A helical minibinder against a GH-E family nuclease

The target was a GH-E family nuclease from Gulosibacter bifidus, and the sequence used may represent one domain of the protein.

Target sequence: ENGIRLPYANDRPKIPLHVIIEVWHRSRNSQLDRISSGKLDLPEPGPNQMYVKLHPGDHSHTNVFEANDERWRIVEWDPNNPTSPRDWDMGHISGQEYRLLRDNYLGNHKSTQHFLKEYLNPKYYEVSDPYRNSSHTDELT

Starting minibinder, 71 residues: SELRRRFDALEERYGRPINGFSADQLEIVNIFRRIFDNFLAAAEENGEDFDEFFEEFFESYELLLEALADQ

Folding the sequences together gives this model.
Amino acid sequence: ENGIRLPYANDRPKIPLHVIIEVWHRSRNSQLDRISSGKLDLPEPGPNQMYVKLHPGDHSHTNVFEANDERWRIVEWDPNNPTSPRDWDMGHISGQEYRLLRDNYLGNHKSTQHFLKEYLNPKYYEVSDPYRNSSHTDELT
Amino acid sequence: SELRRRFDALEERYGRPINGFSADQLEIVNIFRRIFDNFLAAAEENGEDFDEFFEEFFESYELLLEALADQ
Repeated sequence: ENGIRLPYANDRPKIPLHVIIEVWHRSRNSQLDRISSGKLDLPEPGPNQMYVKLHPGDHSHTNVFEANDERWRIVEWDPNNPTSPRDWDMGHISGQEYRLLRDNYLGNHKSTQHFLKEYLNPKYYEVSDPYRNSSHTDELT
Repeated sequence: SELRRRFDALEERYGRPINGFSADQLEIVNIFRRIFDNFLAAAEENGEDFDEFFEEFFESYELLLEALADQ
């Protein structure tokens, strides 16, 4: 308390397994629905695959798809084997929301319990490309 | 096995809420059921030590079931 920062002031909380799995599952199902309905002009991905948006300046990938004014790549992850390496990140649906959550918490507007409830809510995340996710988050800090 | 008994006890404790889950919620529950079966089989067949994983698994699965039951 005296000279001790609030919990999580310098580091994000570890995200539990069930949140990671829920985010993958909901993101992939949402994307499949958009593809099947014609709202996303991409071919149906294979099992355990989905697309992530690339950062506009990211030209490091060779298997790139173009749709809906975005560039996309496939990520593959088996939620039934969740310890397997991930080449995707949990990106906030809005890049500003982590910073806003942190600022409200650190400014004593919300309790630690309230902060964790929102931070660990799967509905605020999407499967995202690490470079795009990191670049977007860095722009807002 | 002890892991199987622990899993079955958790399933029994939440059985009534699970019966009311939506199709989307059940898809997530079934992912966890498959995860358990896969890692239990690996632990039993190969003698591999997954103790840390199973502790994380049970903590997460209970939290998931609580969250879904509250919806």

The site combined a target helix, bearing L17, H18, I21, E22 and H25, with a loop running from P79 to T83. The binder faced it with its second and third helices. All structures and outcomes described here were computed, and none was measured. Each round made one substitution in the current lead, the best design up to that point.

Round 1 made L64Q in the binder's third helix, where leucine lay against target H18 and E22. By the model, the variant was far less likely to bind. No reliable complex emerged, but a polar amide was probably a poor replacement for hydrocarbon against the histidine ring and the glutamate's carbon stem.

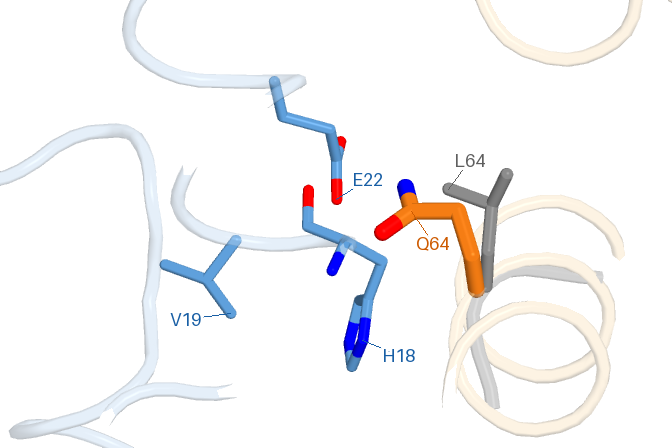
L64Q overlaid on the lead's pose near target H18, V19 and E22, with the old side chain gray, the new one orange and target residues blue. Throughout, dashed lines are the polar contacts of just the one model drawn; the description keeps to bonds found in a majority of the models.

In round 2, S60D replaced a third-helix serine that touched target L17 and H18 and hydrogen-bonded to the L17 backbone. This was expected to hurt greatly, and the binder's placement became uncertain. Aspartate is larger, charged and lacks a hydroxyl, so it may not have suited so close an approach to the backbone.

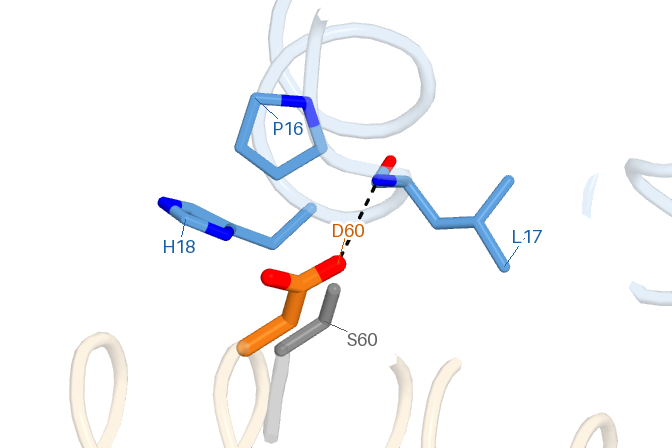
S60D beside target P16, L17 and H18.

Round 3 tried I28V in the second helix, where isoleucine rested on target E22 and H25. Predicted binding fell sharply, leaving no dependable pose. Valine is one carbon smaller and perhaps could not span both residues.

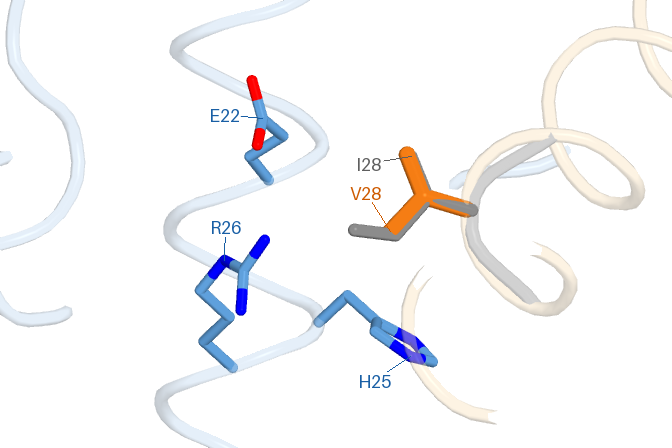
I28V overlaid on the lead's pose, with target E22, H25 and R26.

Round 4 introduced E56P at a third-helix glutamate that only grazed target K14 and L17. The model judged binding much less likely and gave no trustworthy arrangement. Proline may have distorted the helix, and it also removed a negative charge near the target lysine.

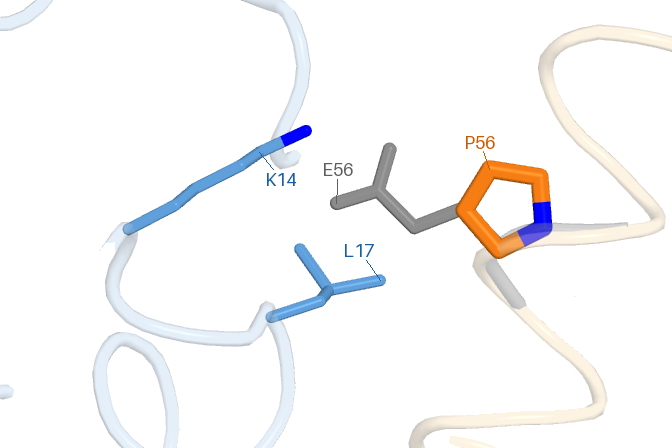
E56P superimposed on the lead's pose, with target K14 and L17.

Round 5 returned to the leucine against target H18 and E22 with L64V. The substitution was expected to hurt badly, and its contacts could not be assigned. Since valine is also nonpolar, leucine's length and shape seemed to matter as well.

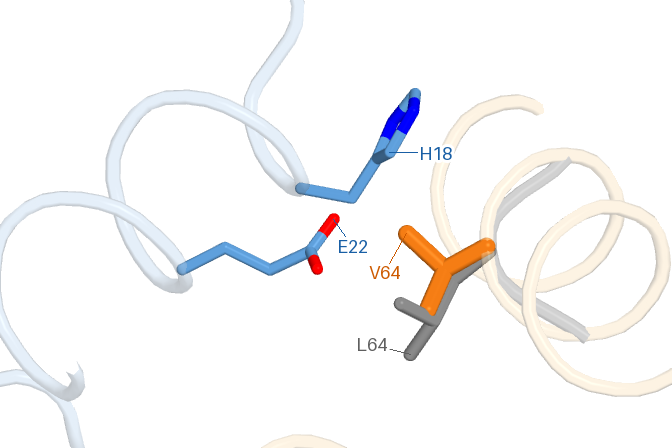
L64V overlaid on the lead's pose, with target H18 and E22.

In round 6, F32Y added a hydroxyl to the second-helix ring that sat against target H18 and I21. Binding became far less likely in the model, with no settled pose. The hydroxyl may have been crowded, or buried without a hydrogen-bond partner.

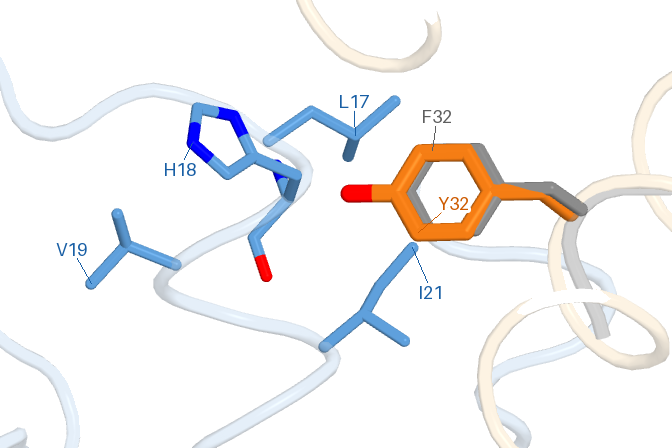
F32Y placed on the lead's pose, with target L17, H18, V19 and I21.

Round 7 made the same exchange farther along that helix, F39Y, where the ring met target P82 and T83. The predicted cost was large, and the complex was poorly defined. This part of the loop apparently preferred a ring with a nonpolar tip.

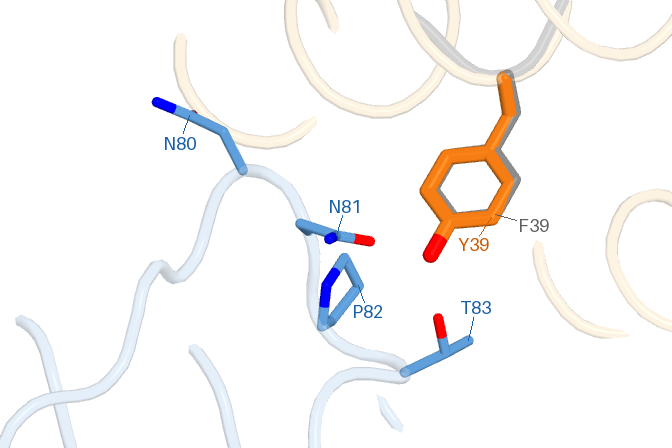
F39Y overlaid on the lead's pose, with target N80, N81, P82 and T83.

Round 8 tested L64H, again replacing the leucine that touched target H18 and E22. The variant was modelled as much less likely to bind and could not be placed reliably. Together with glutamine and valine, the flat, polar histidine suggested that this position needed both hydrophobicity and reach.

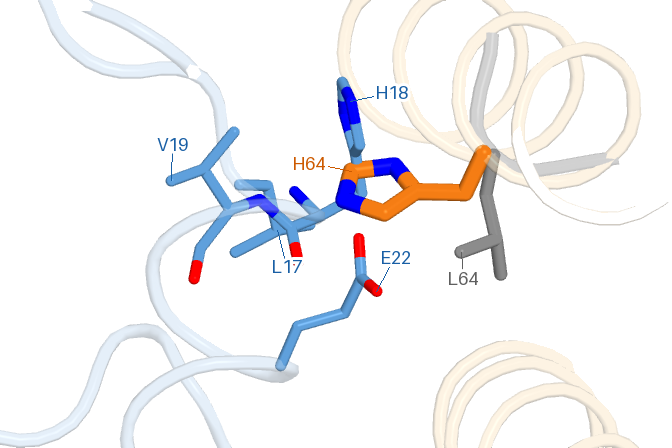
L64H superimposed on the lead's pose, with target L17, H18, V19 and E22.

In round 9, L63I altered the neighboring leucine, which also leaned on target H18. It was expected to hurt, though less severely than the preceding substitutions. The pose was uncertain, but moving the branch closer to the backbone may have spoiled the fit or made the helix less favorable.

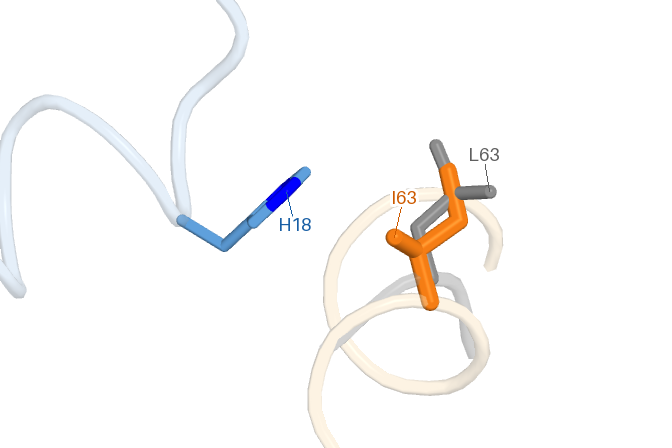
L63I beside target H18.

Round 10 made I28T at the isoleucine spanning target E22 and H25. The model rated binding far less likely and offered no firm geometry. Threonine is as short as valine and more polar, so it plausibly suffered the same lack of nonpolar reach.

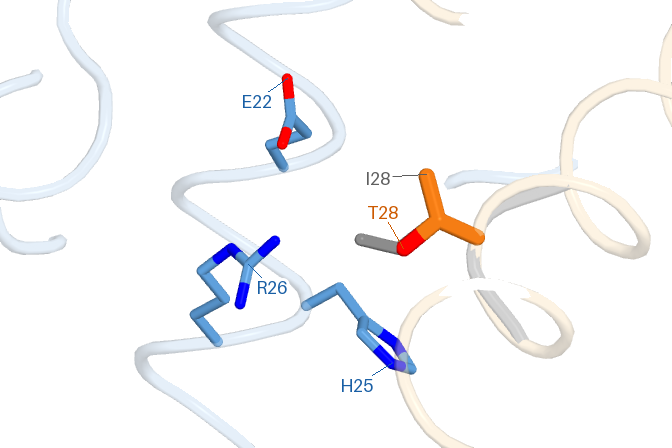
I28T overlaid on the lead's pose, with target E22, H25 and R26.

Round 11 tried E56V at the glutamate lightly touching target K14 and L17. A large loss was predicted, again without a credible complex. Valine and proline both remove the charge and suit a helix less well than glutamate, and either effect could have been responsible. The starting design remained the current lead.

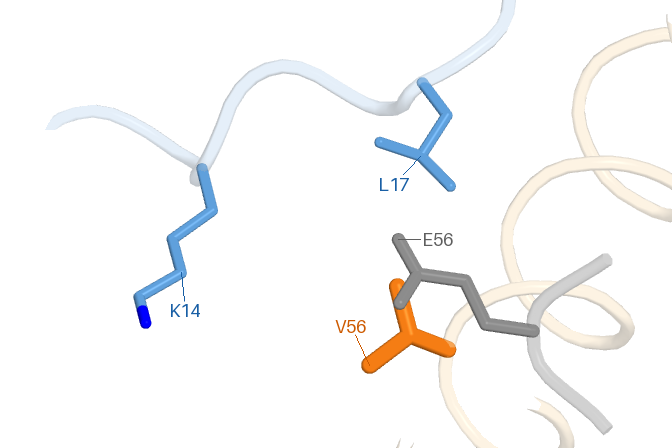
E56V beside target K14 and L17.

In round 12, A42K replaced a second-helix alanine that had no consistent contact with the target. The substitution was expected to help, and the variant became the current lead. The lysine formed a hydrogen bond to target N81, its length presumably letting it reach a part of the loop that alanine could not.

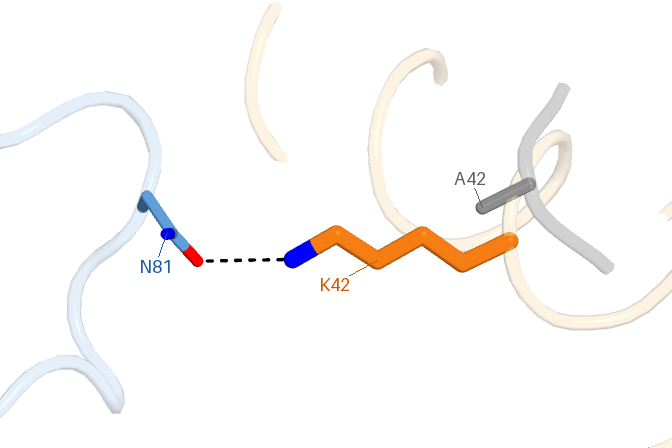
A42K beside target N81.

Round 13 kept K42 and added I28R where isoleucine lay on target E22 and H25. By the model, this variant was less likely to bind, and it was set aside. Arginine touched both residues and formed a salt bridge with E22, but binder E27 lost its hydrogen bond and its packing with target H25. The new charge pair apparently did not repay that loss.

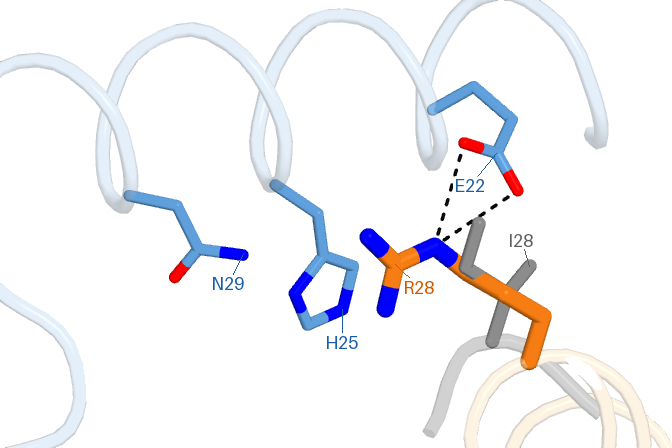
I28R beside target E22, H25 and N29.

Round 14 made I28L at the same contact with target E22 and H25. The model found binding more likely, so L28 joined K42 in the current lead. Leucine touched the same two residues, and the contacts alone did not explain the gain. Branching farther from the backbone may have improved the fit or steadied the helix.

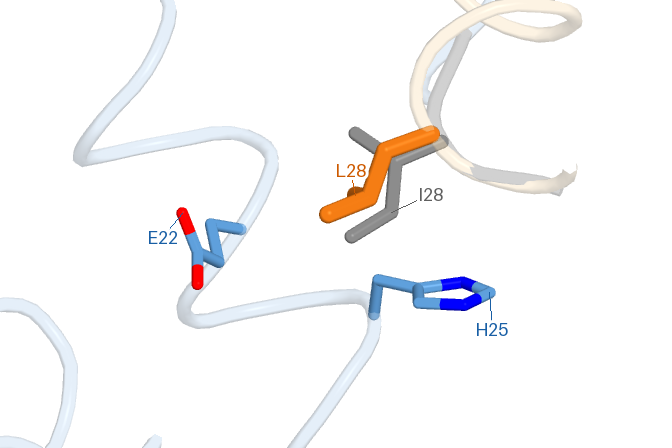
I28L beside target E22 and H25.

In round 15, I31S changed a second-helix isoleucine that lay among target I21, H25 and P79, between the helix and loop of the site. It was expected to hurt greatly, and no reliable pose remained. The small, polar serine probably left this largely nonpolar junction unfilled.

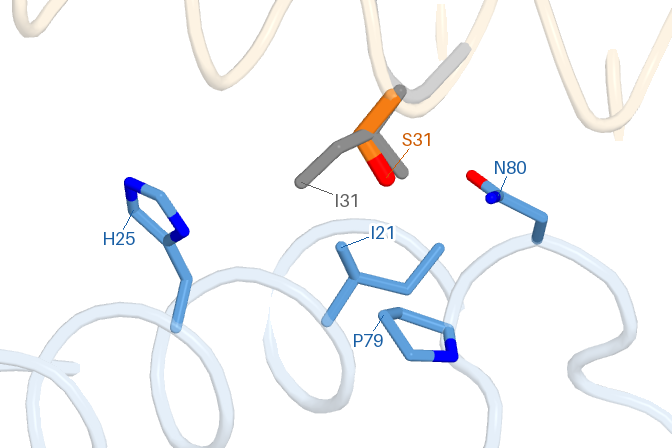
I31S overlaid on the lead's pose, with target I21, H25, P79 and N80.

Round 16 tested D24E at a second-helix aspartate with no persistent target contact. The substitution was predicted to help and was carried forward with L28 and K42. Glutamate made no lasting contact either, so the interface offered no direct explanation. Its greater preference for helices was one possible cause.

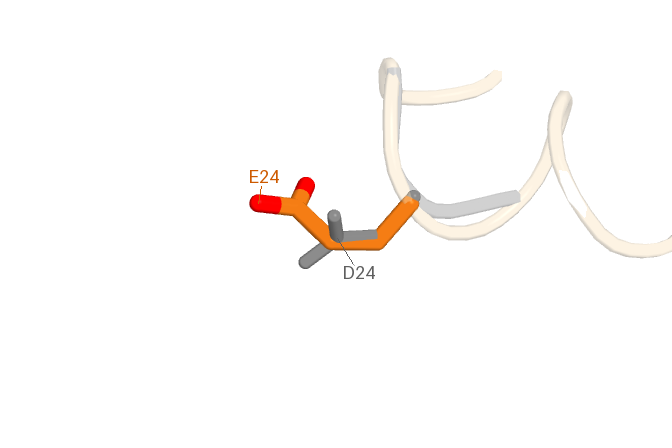
D24E, with no target residue near enough to be drawn.

Round 17 introduced I31F at the isoleucine touching target I21, H25 and P79. Compared with the current lead, the variant was computed to be far less likely to bind. Its placement was unresolved, but the rigid ring may have been too bulky for the junction.

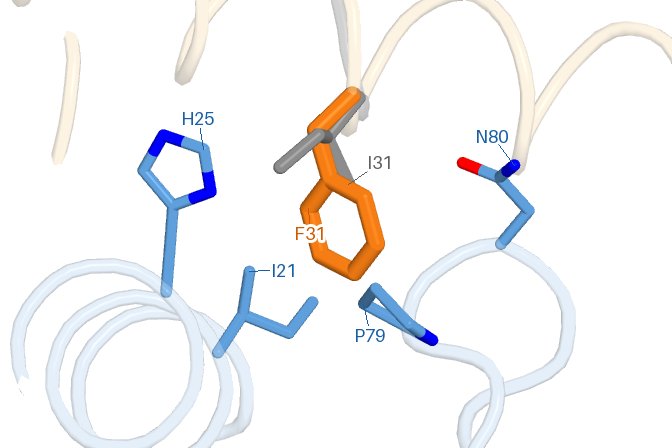
I31F placed on the lead's pose, with target I21, H25, P79 and N80.

In round 18, I31M exchanged that isoleucine, with the same three partners, for an unbranched side chain. The expected harm was large, and the model did not settle on a complex. Since small, aromatic and flexible replacements had all fared poorly, the junction seemed to favor isoleucine's compact, branched shape.

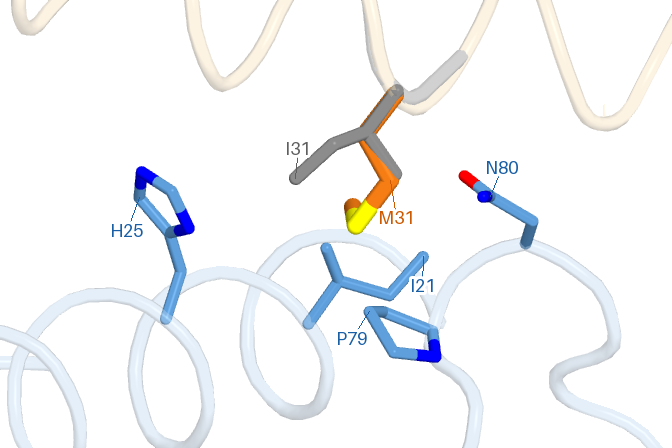
I31M overlaid on the lead's pose, with target I21, H25, P79 and N80.

Round 19 made L28V, shortening the leucine that rested on target E22 and H25. It was expected to hurt and was not retained. Valine kept H25 but lost E22, which binder L64 now touched. This supported the inference that position 28 needed enough length to cover both residues.

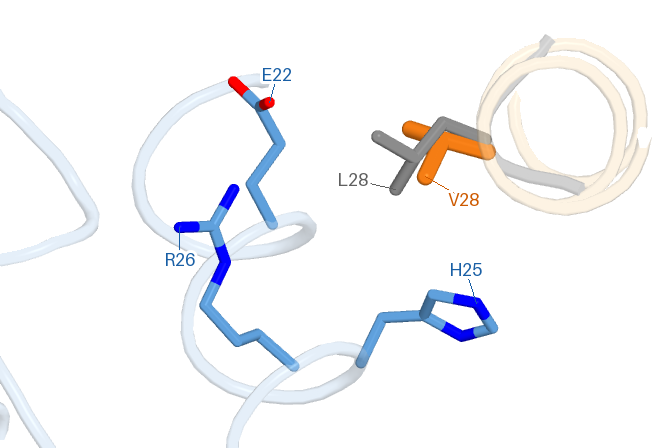
L28V beside target E22, H25 and R26.

The best design overall was the lead from round 16, carrying D24E, I28L and A42K. By the model it was far more likely to bind than the starting design, and its interface was predicted with confidence. That interface also included a hydrogen bond from binder N38 to the backbone of target N80 and a salt bridge from binder E56 to target K14, neither traceable to a particular substitution.

Final sequence: SELRRRFDALEERYGRPINGFSAEQLELVNIFRRIFDNFLAKAEENGEDFDEFFEEFFESYELLLEALADQ

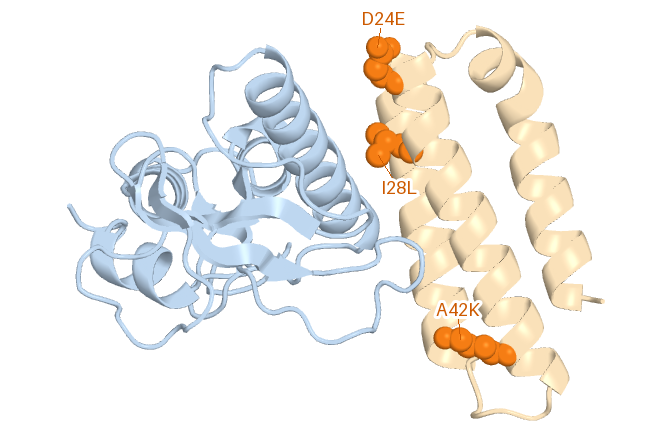
The whole final complex, with the target pale blue, the binder pale orange and side chains that differ from the start as orange spheres.

Against this target, the predictions favored a closely fitted nonpolar face. Along the target helix, that meant binder L28 across E22 and H25, binder F32 on H18 and I21, and binder L63 and L64 against H18. Binder I31 bridged the target's helix and loop, while binder I35, F39 and F53 covered the loop around P82 and T83.

Around that face, the predictions favored polar side chains sized to their partners: a small serine at binder position 60 for the target L17 backbone, a long lysine at 42 for target N81, and glutamate at 56 for target K14. Hydrogen bonds from binder E27 to target H25, and from binder R34 and N38 to target N80, completed the pattern, although these residues, like I35 and F53, were never varied. Away from the contacts, glutamate was preferred to aspartate at binder position 24.

The changes to avoid, by the model, were shorter or more polar side chains at binder positions 28, 31 and 64, reshaped ones at 31 and 63, hydroxyls on the rings at 32 and 39, aspartate at 60, and proline or valine at 56. Even an added salt bridge was disfavored when it came with the loss of a neighbor's contacts.